The target is a DUF695 domain-containing protein from Gammaproteobacteria.

Target sequence: MTTTPEADIHFTATGEEDGKTLLFRSLRKIPEGSNPADYPYLVTIFWPYVAVDDGGMPDADTNEDQIEFEEAISHLDSKGTGHLMLVVTGNGSKEWNWYVADVNSWMEQLNTALSERAEFPIEIENCQQPDWSLYHDFISGVEGINQPIS

Starting binder: MKTKREKRREERFKKAIILEEFGKYGMSPKMAYEYEQYLYEKYRKDGGKSTKEERLEYFKKLYEKYKKEKK

This is the structural model for those sequences.
Amino acid sequence: MTTTPEADIHFTATGEEDGKTLLFRSLRKIPEGSNPADYPYLVTIFWPYVAVDDGGMPDADTNEDQIEFEEAISHLDSKGTGHLMLVVTGNGSKEWNWYVADVNSWMEQLNTALSERAEFPIEIENCQQPDWSLYHDFISGVEGINQPIS
Amino acid sequence: MKTKREKRREERFKKAIILEEFGKYGMSPKMAYEYEQYLYEKYRKDGGKSTKEERLEYFKKLYEKYKKEKK
Repeated sequence: MTTTPEADIHFTATGEEDGKTLLFRSLRKIPEGSNPADYPYLVTIFWPYVAVDDGGMPDADTNEDQIEFEEAISHLDSKGTGHLMLVVTGNGSKEWNWYVADVNSWMEQLNTALSERAEFPIEIENCQQPDWSLYHDFISGVEGINQPIS
Repeated sequence: MKTKREKRREERFKKAIILEEFGKYGMSPKMAYEYEQYLYEKYRKDGGKSTKEERLEYFKKLYEKYKKEKK
């Protein structure tokens, strides 16, 4: 069995908004072999939901639908297409932040991946961001992220 | 001039505190979904009452589960 390439490092973090917990899930580093300049478009997918308790998290049915959605488009997380870099959940919204090579191509692939499924309640925005500043701003602000992990 | 979303995002990022890194054990997309479900239940039911040791123990169980299935 040949050795596998170094696995991408993920991390979780917590935050707070309006007294409610936020959960962050992110890649620790830019994927090995990827250049941010090749993925100059930030695409953010928002899923607003009704939080039914004080925790601000989605209920179980919403969570299962969100898992189905993310699984359905997970193959778009690949070299040459795009990278899912940051997911934020809490206080009535979940957002997925992608850096993609080409918005039109990525959107076409997204629509194809979702074409035979029930419509998900998502809103999508995009902008040019070749410096990946949203991702770098997040990473630079996370308390404790620069401490060694044994 | 910053948009409403940009300002909200900045406020959200200021309070972020790391929980765990998973490079030592790796994290597949499927593990990430299952670990996120675990965190949702802890924060939804217990108001965020989990220790780092409990979370790491659960993550190790997921890693072992999916390591076997990936072979």

All structures and binding effects here are computed predictions, plausible but unmeasured.

## Candidate 1

Binder A16 rests on target F24 and V142, and binder M27 on target H10. Will A16L + M27A loosen binding?

No, predicted binding is about as tight, so the starting design remains the parent, the base for further swaps. Leucine adds target F138 and G141, and alanine still reaches H10. The extra contact brings no evident benefit.

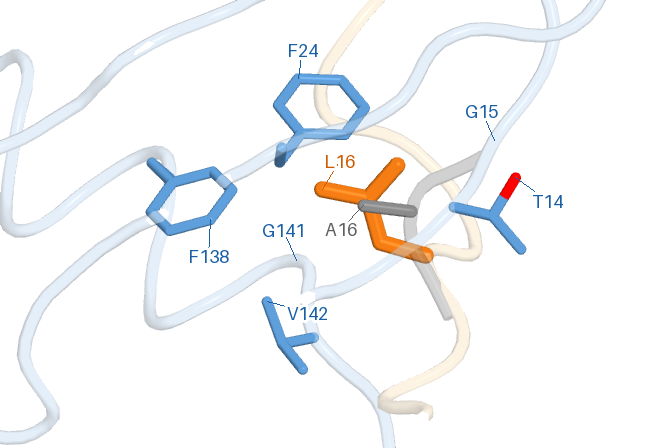
A16L near target F24, F138 and V142, with the old side chain gray, the new one orange and target residues blue. Dashes in these pictures mark polar contacts in a single prediction; the text follows the consensus of the predictions, so the two can differ.

## Candidate 2

Binder E20 shares a backbone hydrogen bond with target T12. What is the net effect of E20I?

Essentially none is predicted, and the parent stays. Isoleucine loses that bond and only grazes target F11, T12 and I149, suggesting that glutamate contributes little here.

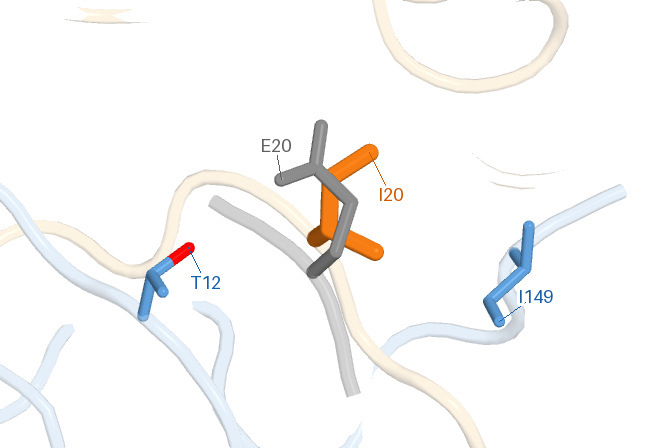
E20I beside target T12 and I149.

## Candidate 3

Binder Y40, in helix 2, lies against target M57 and N63. How would you characterise Y40H?

Neutral: modelled binding is about unaltered, and the swap is dropped. Histidine contacts target G55 and M57, so a smaller ring may suffice.

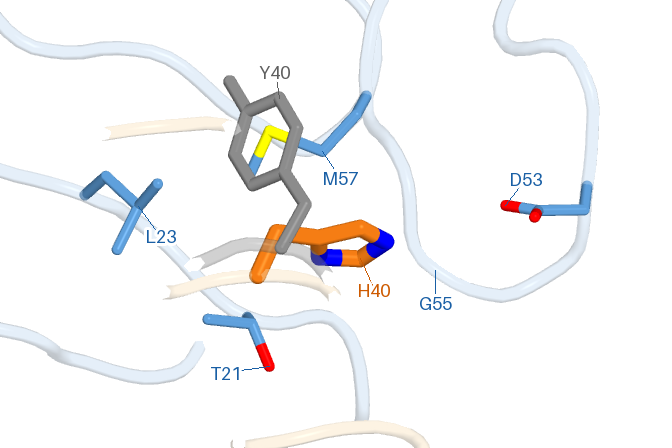
Y40H near target G55 and M57, with the old binder overlaid on the new pose.

## Candidate 4

Binder R5 touches target F46 and pairs with E125, while binder R9 touches target L134 and pairs with E95. Binder E20 bonds to target T12, and binder P29 has no steady partner. Will R5I + R9N + E20Q + P29K weaken binding?

No, predicted binding is far tighter, and this becomes the parent. Isoleucine and asparagine merely brush the target, glutamine meets target F11, and lysine lies against target H10 and forms a salt bridge with D77. That bridge may help, but no swap is isolated.

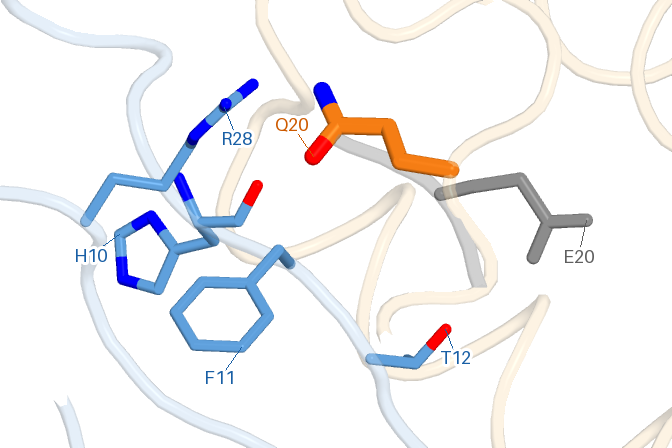
E20Q among target H10, F11, T12 and R28.

## Candidate 5

Binder F13, in helix 1, nestles among target F24, L86, L134, D137 and F138, while binder S28 grazes target D8 and H10. What is the net effect of F13Y + S28Y?

No net change is expected, so the parent stands. The pose shifts: binder Y13 keeps only target F24 and F138, and binder Y28 skims target E6 and H10. New contacts from binder I5 may compensate.

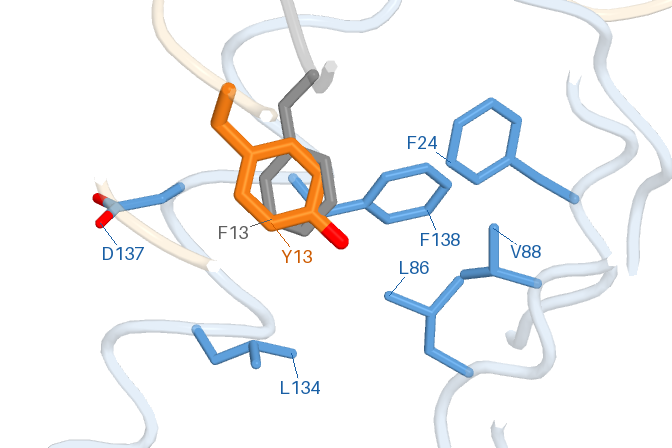
F13Y near target F24, L86, L134 and F138.

## Candidate 6

Binder Q20 touches target F11, and binder K29 engages target H10 and D77. How does Q20E + K29P affect binding?

Unfavourably: predicted binding suffers, and the parent is kept. Glutamate makes only glancing contact, and proline has no steady partner. This reversal suggests that the pair contributes to candidate 4's gain, probably through the lysine, since position 20 tolerates isoleucine.

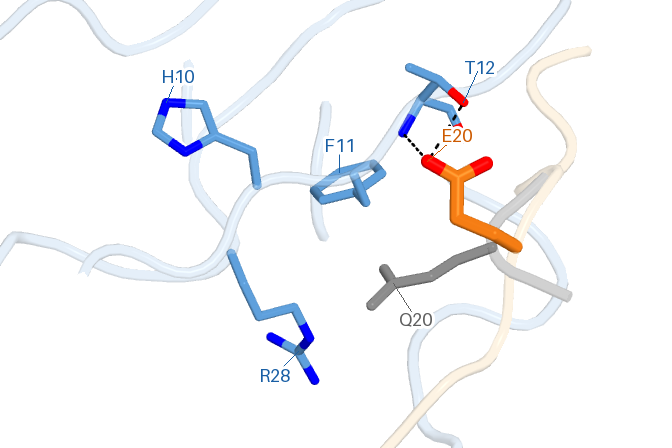
Q20E beside target F11 and T12.

## Candidate 7

In the binder's loop, K24 brushes target I149, G26 is free, and S28 skims target D8 and H10. Binder Y43 covers target T14, T21, L23 and M57. Will K24S + G26P + S28R + Y43N loosen binding?

No, computed binding is similar, and the parent stays. In a shifted pose, serine and proline lack partners, asparagine meets target D54 and G55, and arginine hydrogen-bonds to the target backbone at A7 and H10. Gains and losses may cancel.

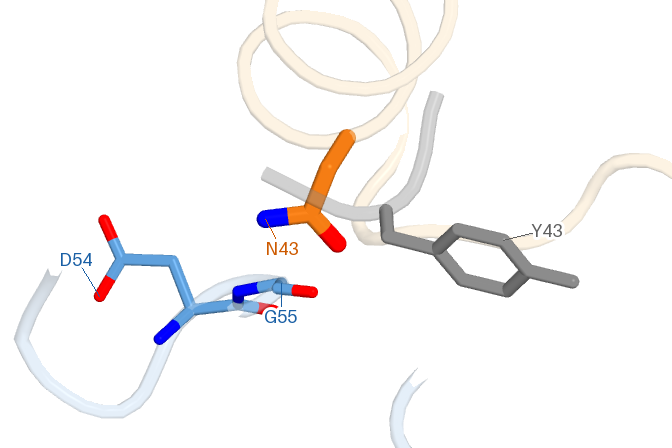
Y43N by target D54 and G55, with the old binder overlaid.

## Candidate 8

Binder R12 contacts target E17, L22 and E95. Binder K14 grazes target G141, binder K15 skims target T14 to E16, and binder Y35 rests on target T12. What is the net effect of R12M + K14R + K15N + Y35N?

Practically none is predicted, and the swaps are dropped. The pose moves, with methionine on target F138, binder N35 hydrogen-bonded to target T12, and the other two making little contact. A new salt bridge from binder K4 to target E123 may offset packing lost by binder F13.

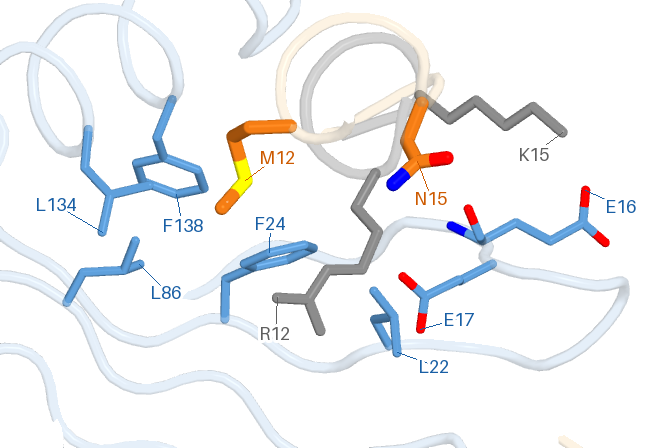
R12M + K15N near target E16, E17, L22 and F138.

## Candidate 9

Binder G23 brushes target R28 and I149, and binder G26 is free. Binder K29 engages target H10 and D77, while binder A32 sits against target H10 and R25. How would you characterise G23L + G26R + K29H + A32E?

Strongly unfavourable: modelled binding falls sharply, and the parent stands. Leucine meets target R28, arginine grazes target P5, and glutamate hydrogen-bonds to target T12, but histidine loses the D77 bridge. That loss, crowding at position 32 or the removal of flexible glycines could each contribute.

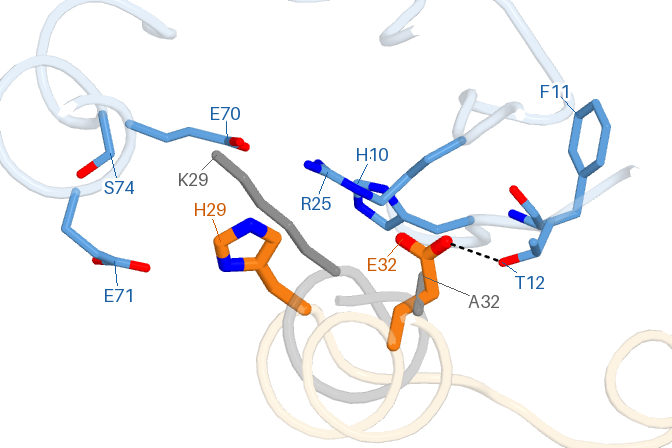
A32E + K29H near target H10, T12, R25 and E70.

## Candidate 10

Binder K24 skims target I149, and binder K29 holds target H10 and D77. Will K24E + K29P weaken binding?

Yes, predicted binding is weaker, so the parent stays. The pose shifts, glutamate finds no partner, and proline settles on target E70 and E71. Losing the lysine again accompanies a decline, which supports a role for its salt bridge.

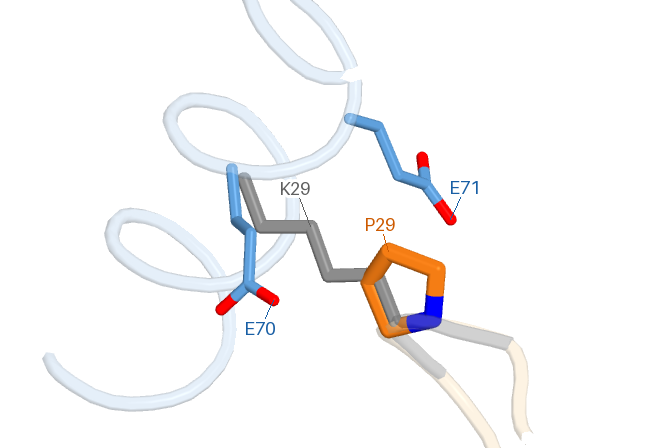
K29P by target E70 and E71, with the old binder overlaid.

## Candidate 11

Binder A32, in helix 2, lies against target H10 and R25. What is the net effect of A32F?

A net loss is predicted, and the swap is dropped. Phenylalanine touches only R25, and binder M27 and K29 also lose contacts with target H10. A small side chain probably lets this helix sit close.

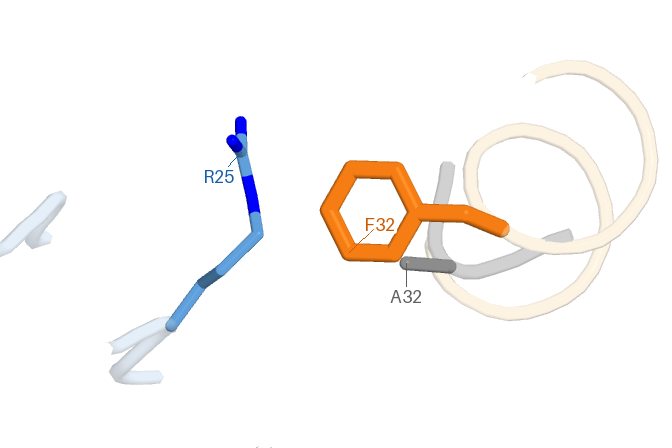
A32F against target R25, with the old binder overlaid.

## Candidate 12

Binder L19, in the loop, touches target T14 and shares a backbone hydrogen bond with T12. How does L19I affect binding?

Predicted binding is essentially unaltered, and the parent remains. Isoleucine keeps both interactions, as seems reasonable for a similarly sized hydrophobic residue.

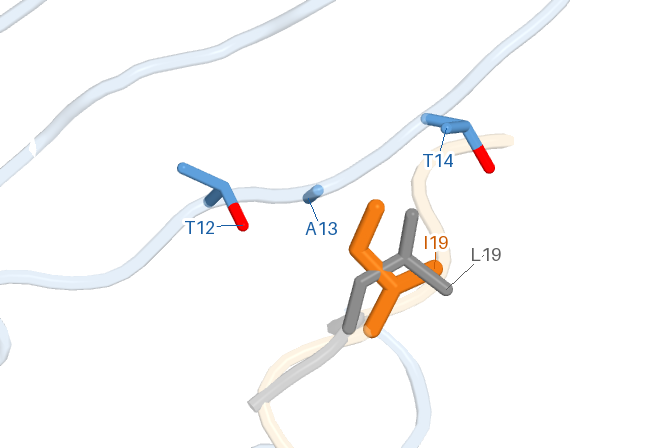
L19I along target T12, A13 and T14.

## Candidate 13

Binder K15 skims target T14 to E16, and binder A16 contacts target F24, V142 and E143. Binder Q20 and L39 touch target F11 and L23, respectively. Will K15Q + A16F + Q20R + L39F loosen binding?

Yes, looser binding is expected, and the parent is kept. In a shifted pose, glutamine is free, binder F16 grazes target E16 to D18, arginine meets target V142, and binder F39 gains neighbours. Binder I17 loses its backbone bond to target T14. The ring at 16 may displace the loop, although leucine is tolerated there.

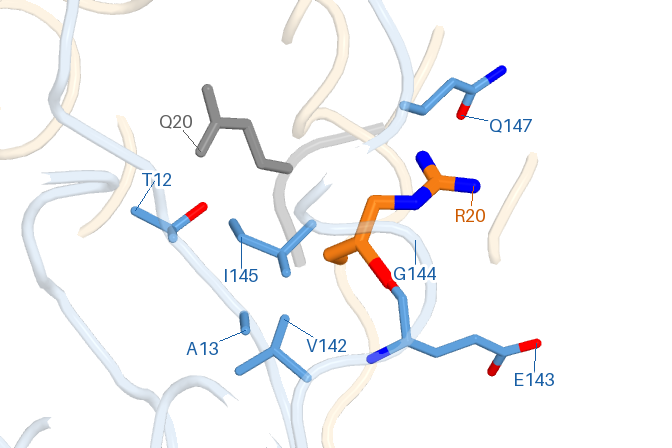
Q20R near target V142 and E143, with the old binder overlaid.

## Candidate 14

Binder R8 forms a salt bridge with target E17, and binder L39 rests on target L23. What is the net effect of R8Q + L39I?

No real change is computed, so the parent stays. Glutamine hydrogen-bonds to E17 and isoleucine retains L23, so each apparently makes an adequate substitute.

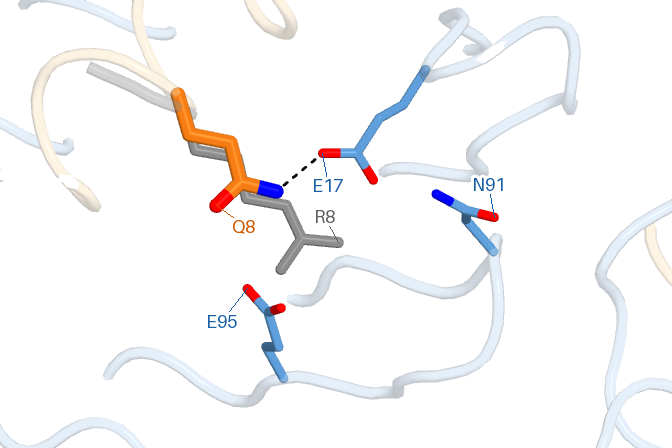
R8Q near target E17, N91 and E95.

## Candidate 15

Binder Q20 lies against target F11. How would you characterise Q20K?

Neutral: predicted binding holds level, and the parent stands. Lysine only brushes target E143. Binder L19 loses its backbone bond while binder K24 and M27 gain others, perhaps balancing it.

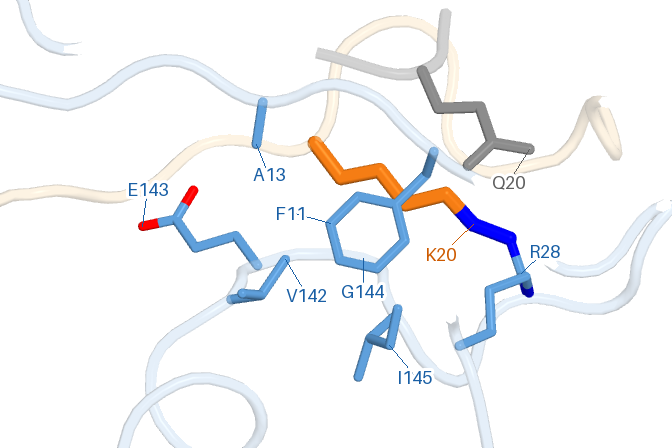
Q20K near target F11 and E143, with the old binder overlaid.

## Candidate 16

Binder A16 contacts target F24, V142 and E143, and binder A32 meets target H10 and R25. Binder L39 and R44 touch target L23 and D59, respectively. Will A16K + A32K + L39P + R44K weaken binding?

Yes, modelled binding is far weaker, and the parent stays. The pose shifts, with binder K16 keeping only target E143, binder K32 bonding to target H10, and the others making glancing contact. Charge beside a hydrophobic patch, bulk at 32 and proline within a helix are all plausible causes.

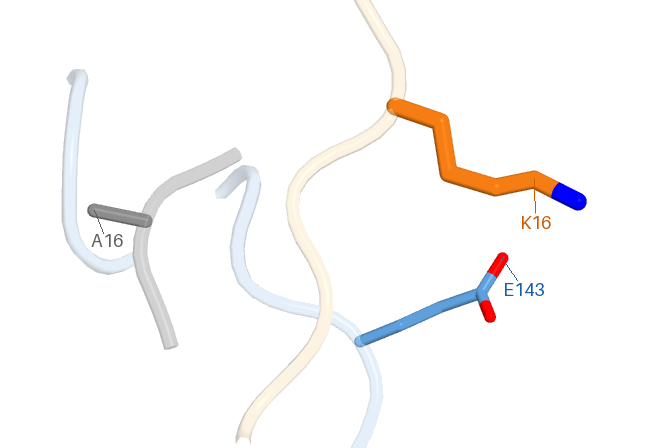
A16K by target E143, with the old binder overlaid.

## Candidate 17

Binder I5, in helix 1, only grazes target F46. What is the net effect of I5Q?

A net gain is predicted, and this becomes the parent. Glutamine lies against F46 and hydrogen-bonds to target E95. Its longer reach and amide tip probably explain the advantage over isoleucine.

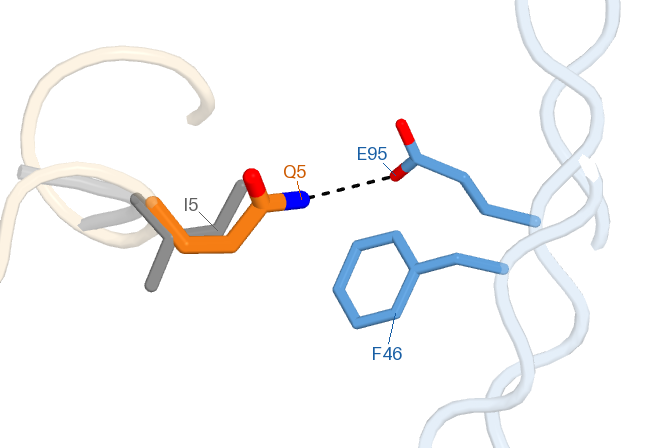
I5Q beside target F46 and E95.

## Candidate 18

In this parent, binder L19 touches target T14, and binder Y35 skims target T12. How does L19I + Y35F affect binding?

Favourably: predicted binding improves, and both swaps carry forward. Both side chains settle against T12, and isoleucine also bonds to its backbone while keeping T14. L19I alone is neutral in the earlier parent, so the gain may come from removing the tyrosine hydroxyl, from the combination or from the changed background.

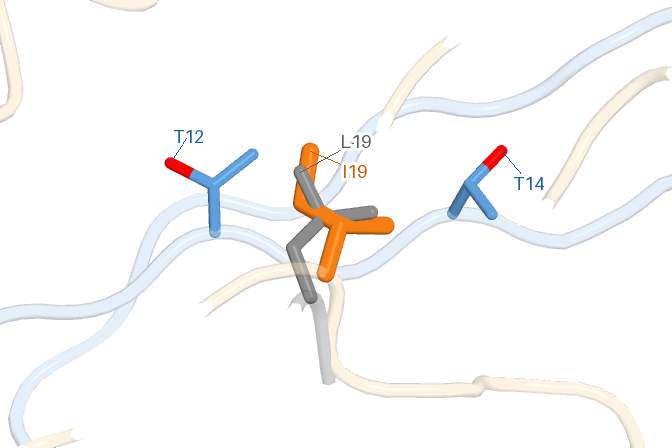
L19I against target T12 and T14.

## Candidate 19

Binder I17 shares a backbone hydrogen bond with target T14 and leans on E143, while binder G26 brushes target I9. Will I17D + G26E loosen binding?

Yes, predicted binding is far looser, and the parent stands. The pose shifts: glutamate meets target I9 and I149, but aspartate only grazes target T14 and G15, and binder Q5 and R8 lose polar contacts. Repulsion between aspartate and target E143 may be responsible, though neither swap is tested alone.

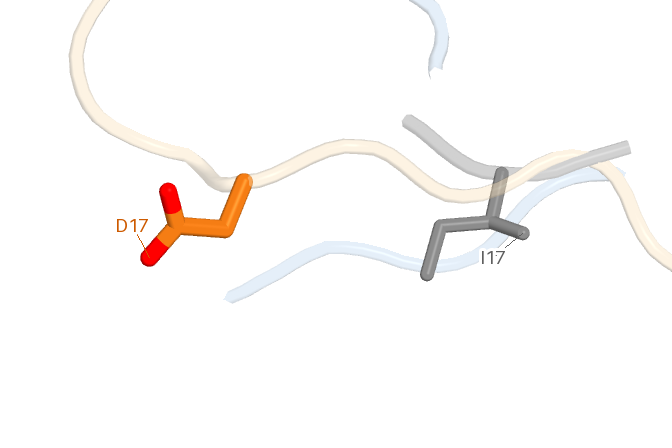
I17D with the old binder overlaid and no target residue close enough to draw.

## What the predictions favour

The best design is candidate 18, predicted to bind far better than the start. It carries R5Q + R9N + L19I + E20Q + P29K + Y35F.

Final binder: MKTKQEKRNEERFKKAIIIQEFGKYGMSKKMAYEFEQYLYEKYRKDGGKSTKEERLEYFKKLYEKYKKEKK

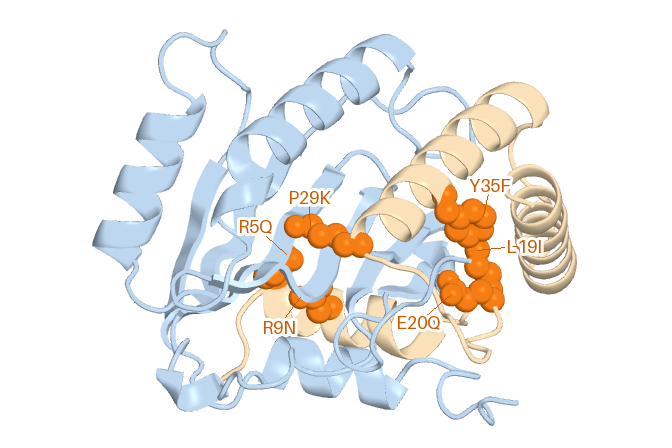
The final complex, with the target pale blue, the binder pale orange and changed side chains as orange spheres.

The predictions favour a hydrophobic binder loop at positions 16 to 19, whose backbone pairs with target T12, T14 and E143. In helix 1, they favour glutamine at 5, reaching target F46 and E95. An aromatic residue at 13 covers the patch around target F24 and F138, while binder R8 and R12 meet acidic partners but appear replaceable.

In helix 2, they favour lysine at 29 for target D77, a small residue at 32 against target H10 and R25, and phenylalanine at 35, together with isoleucine at 19, around target T12. Binder positions 20 and 40 tolerate some variety.

The predictions argue against bulk at 32 and against losing the lysine at 29. Charge at 16 or 17 and proline at 39 also look risky, although that evidence comes only from combined swaps.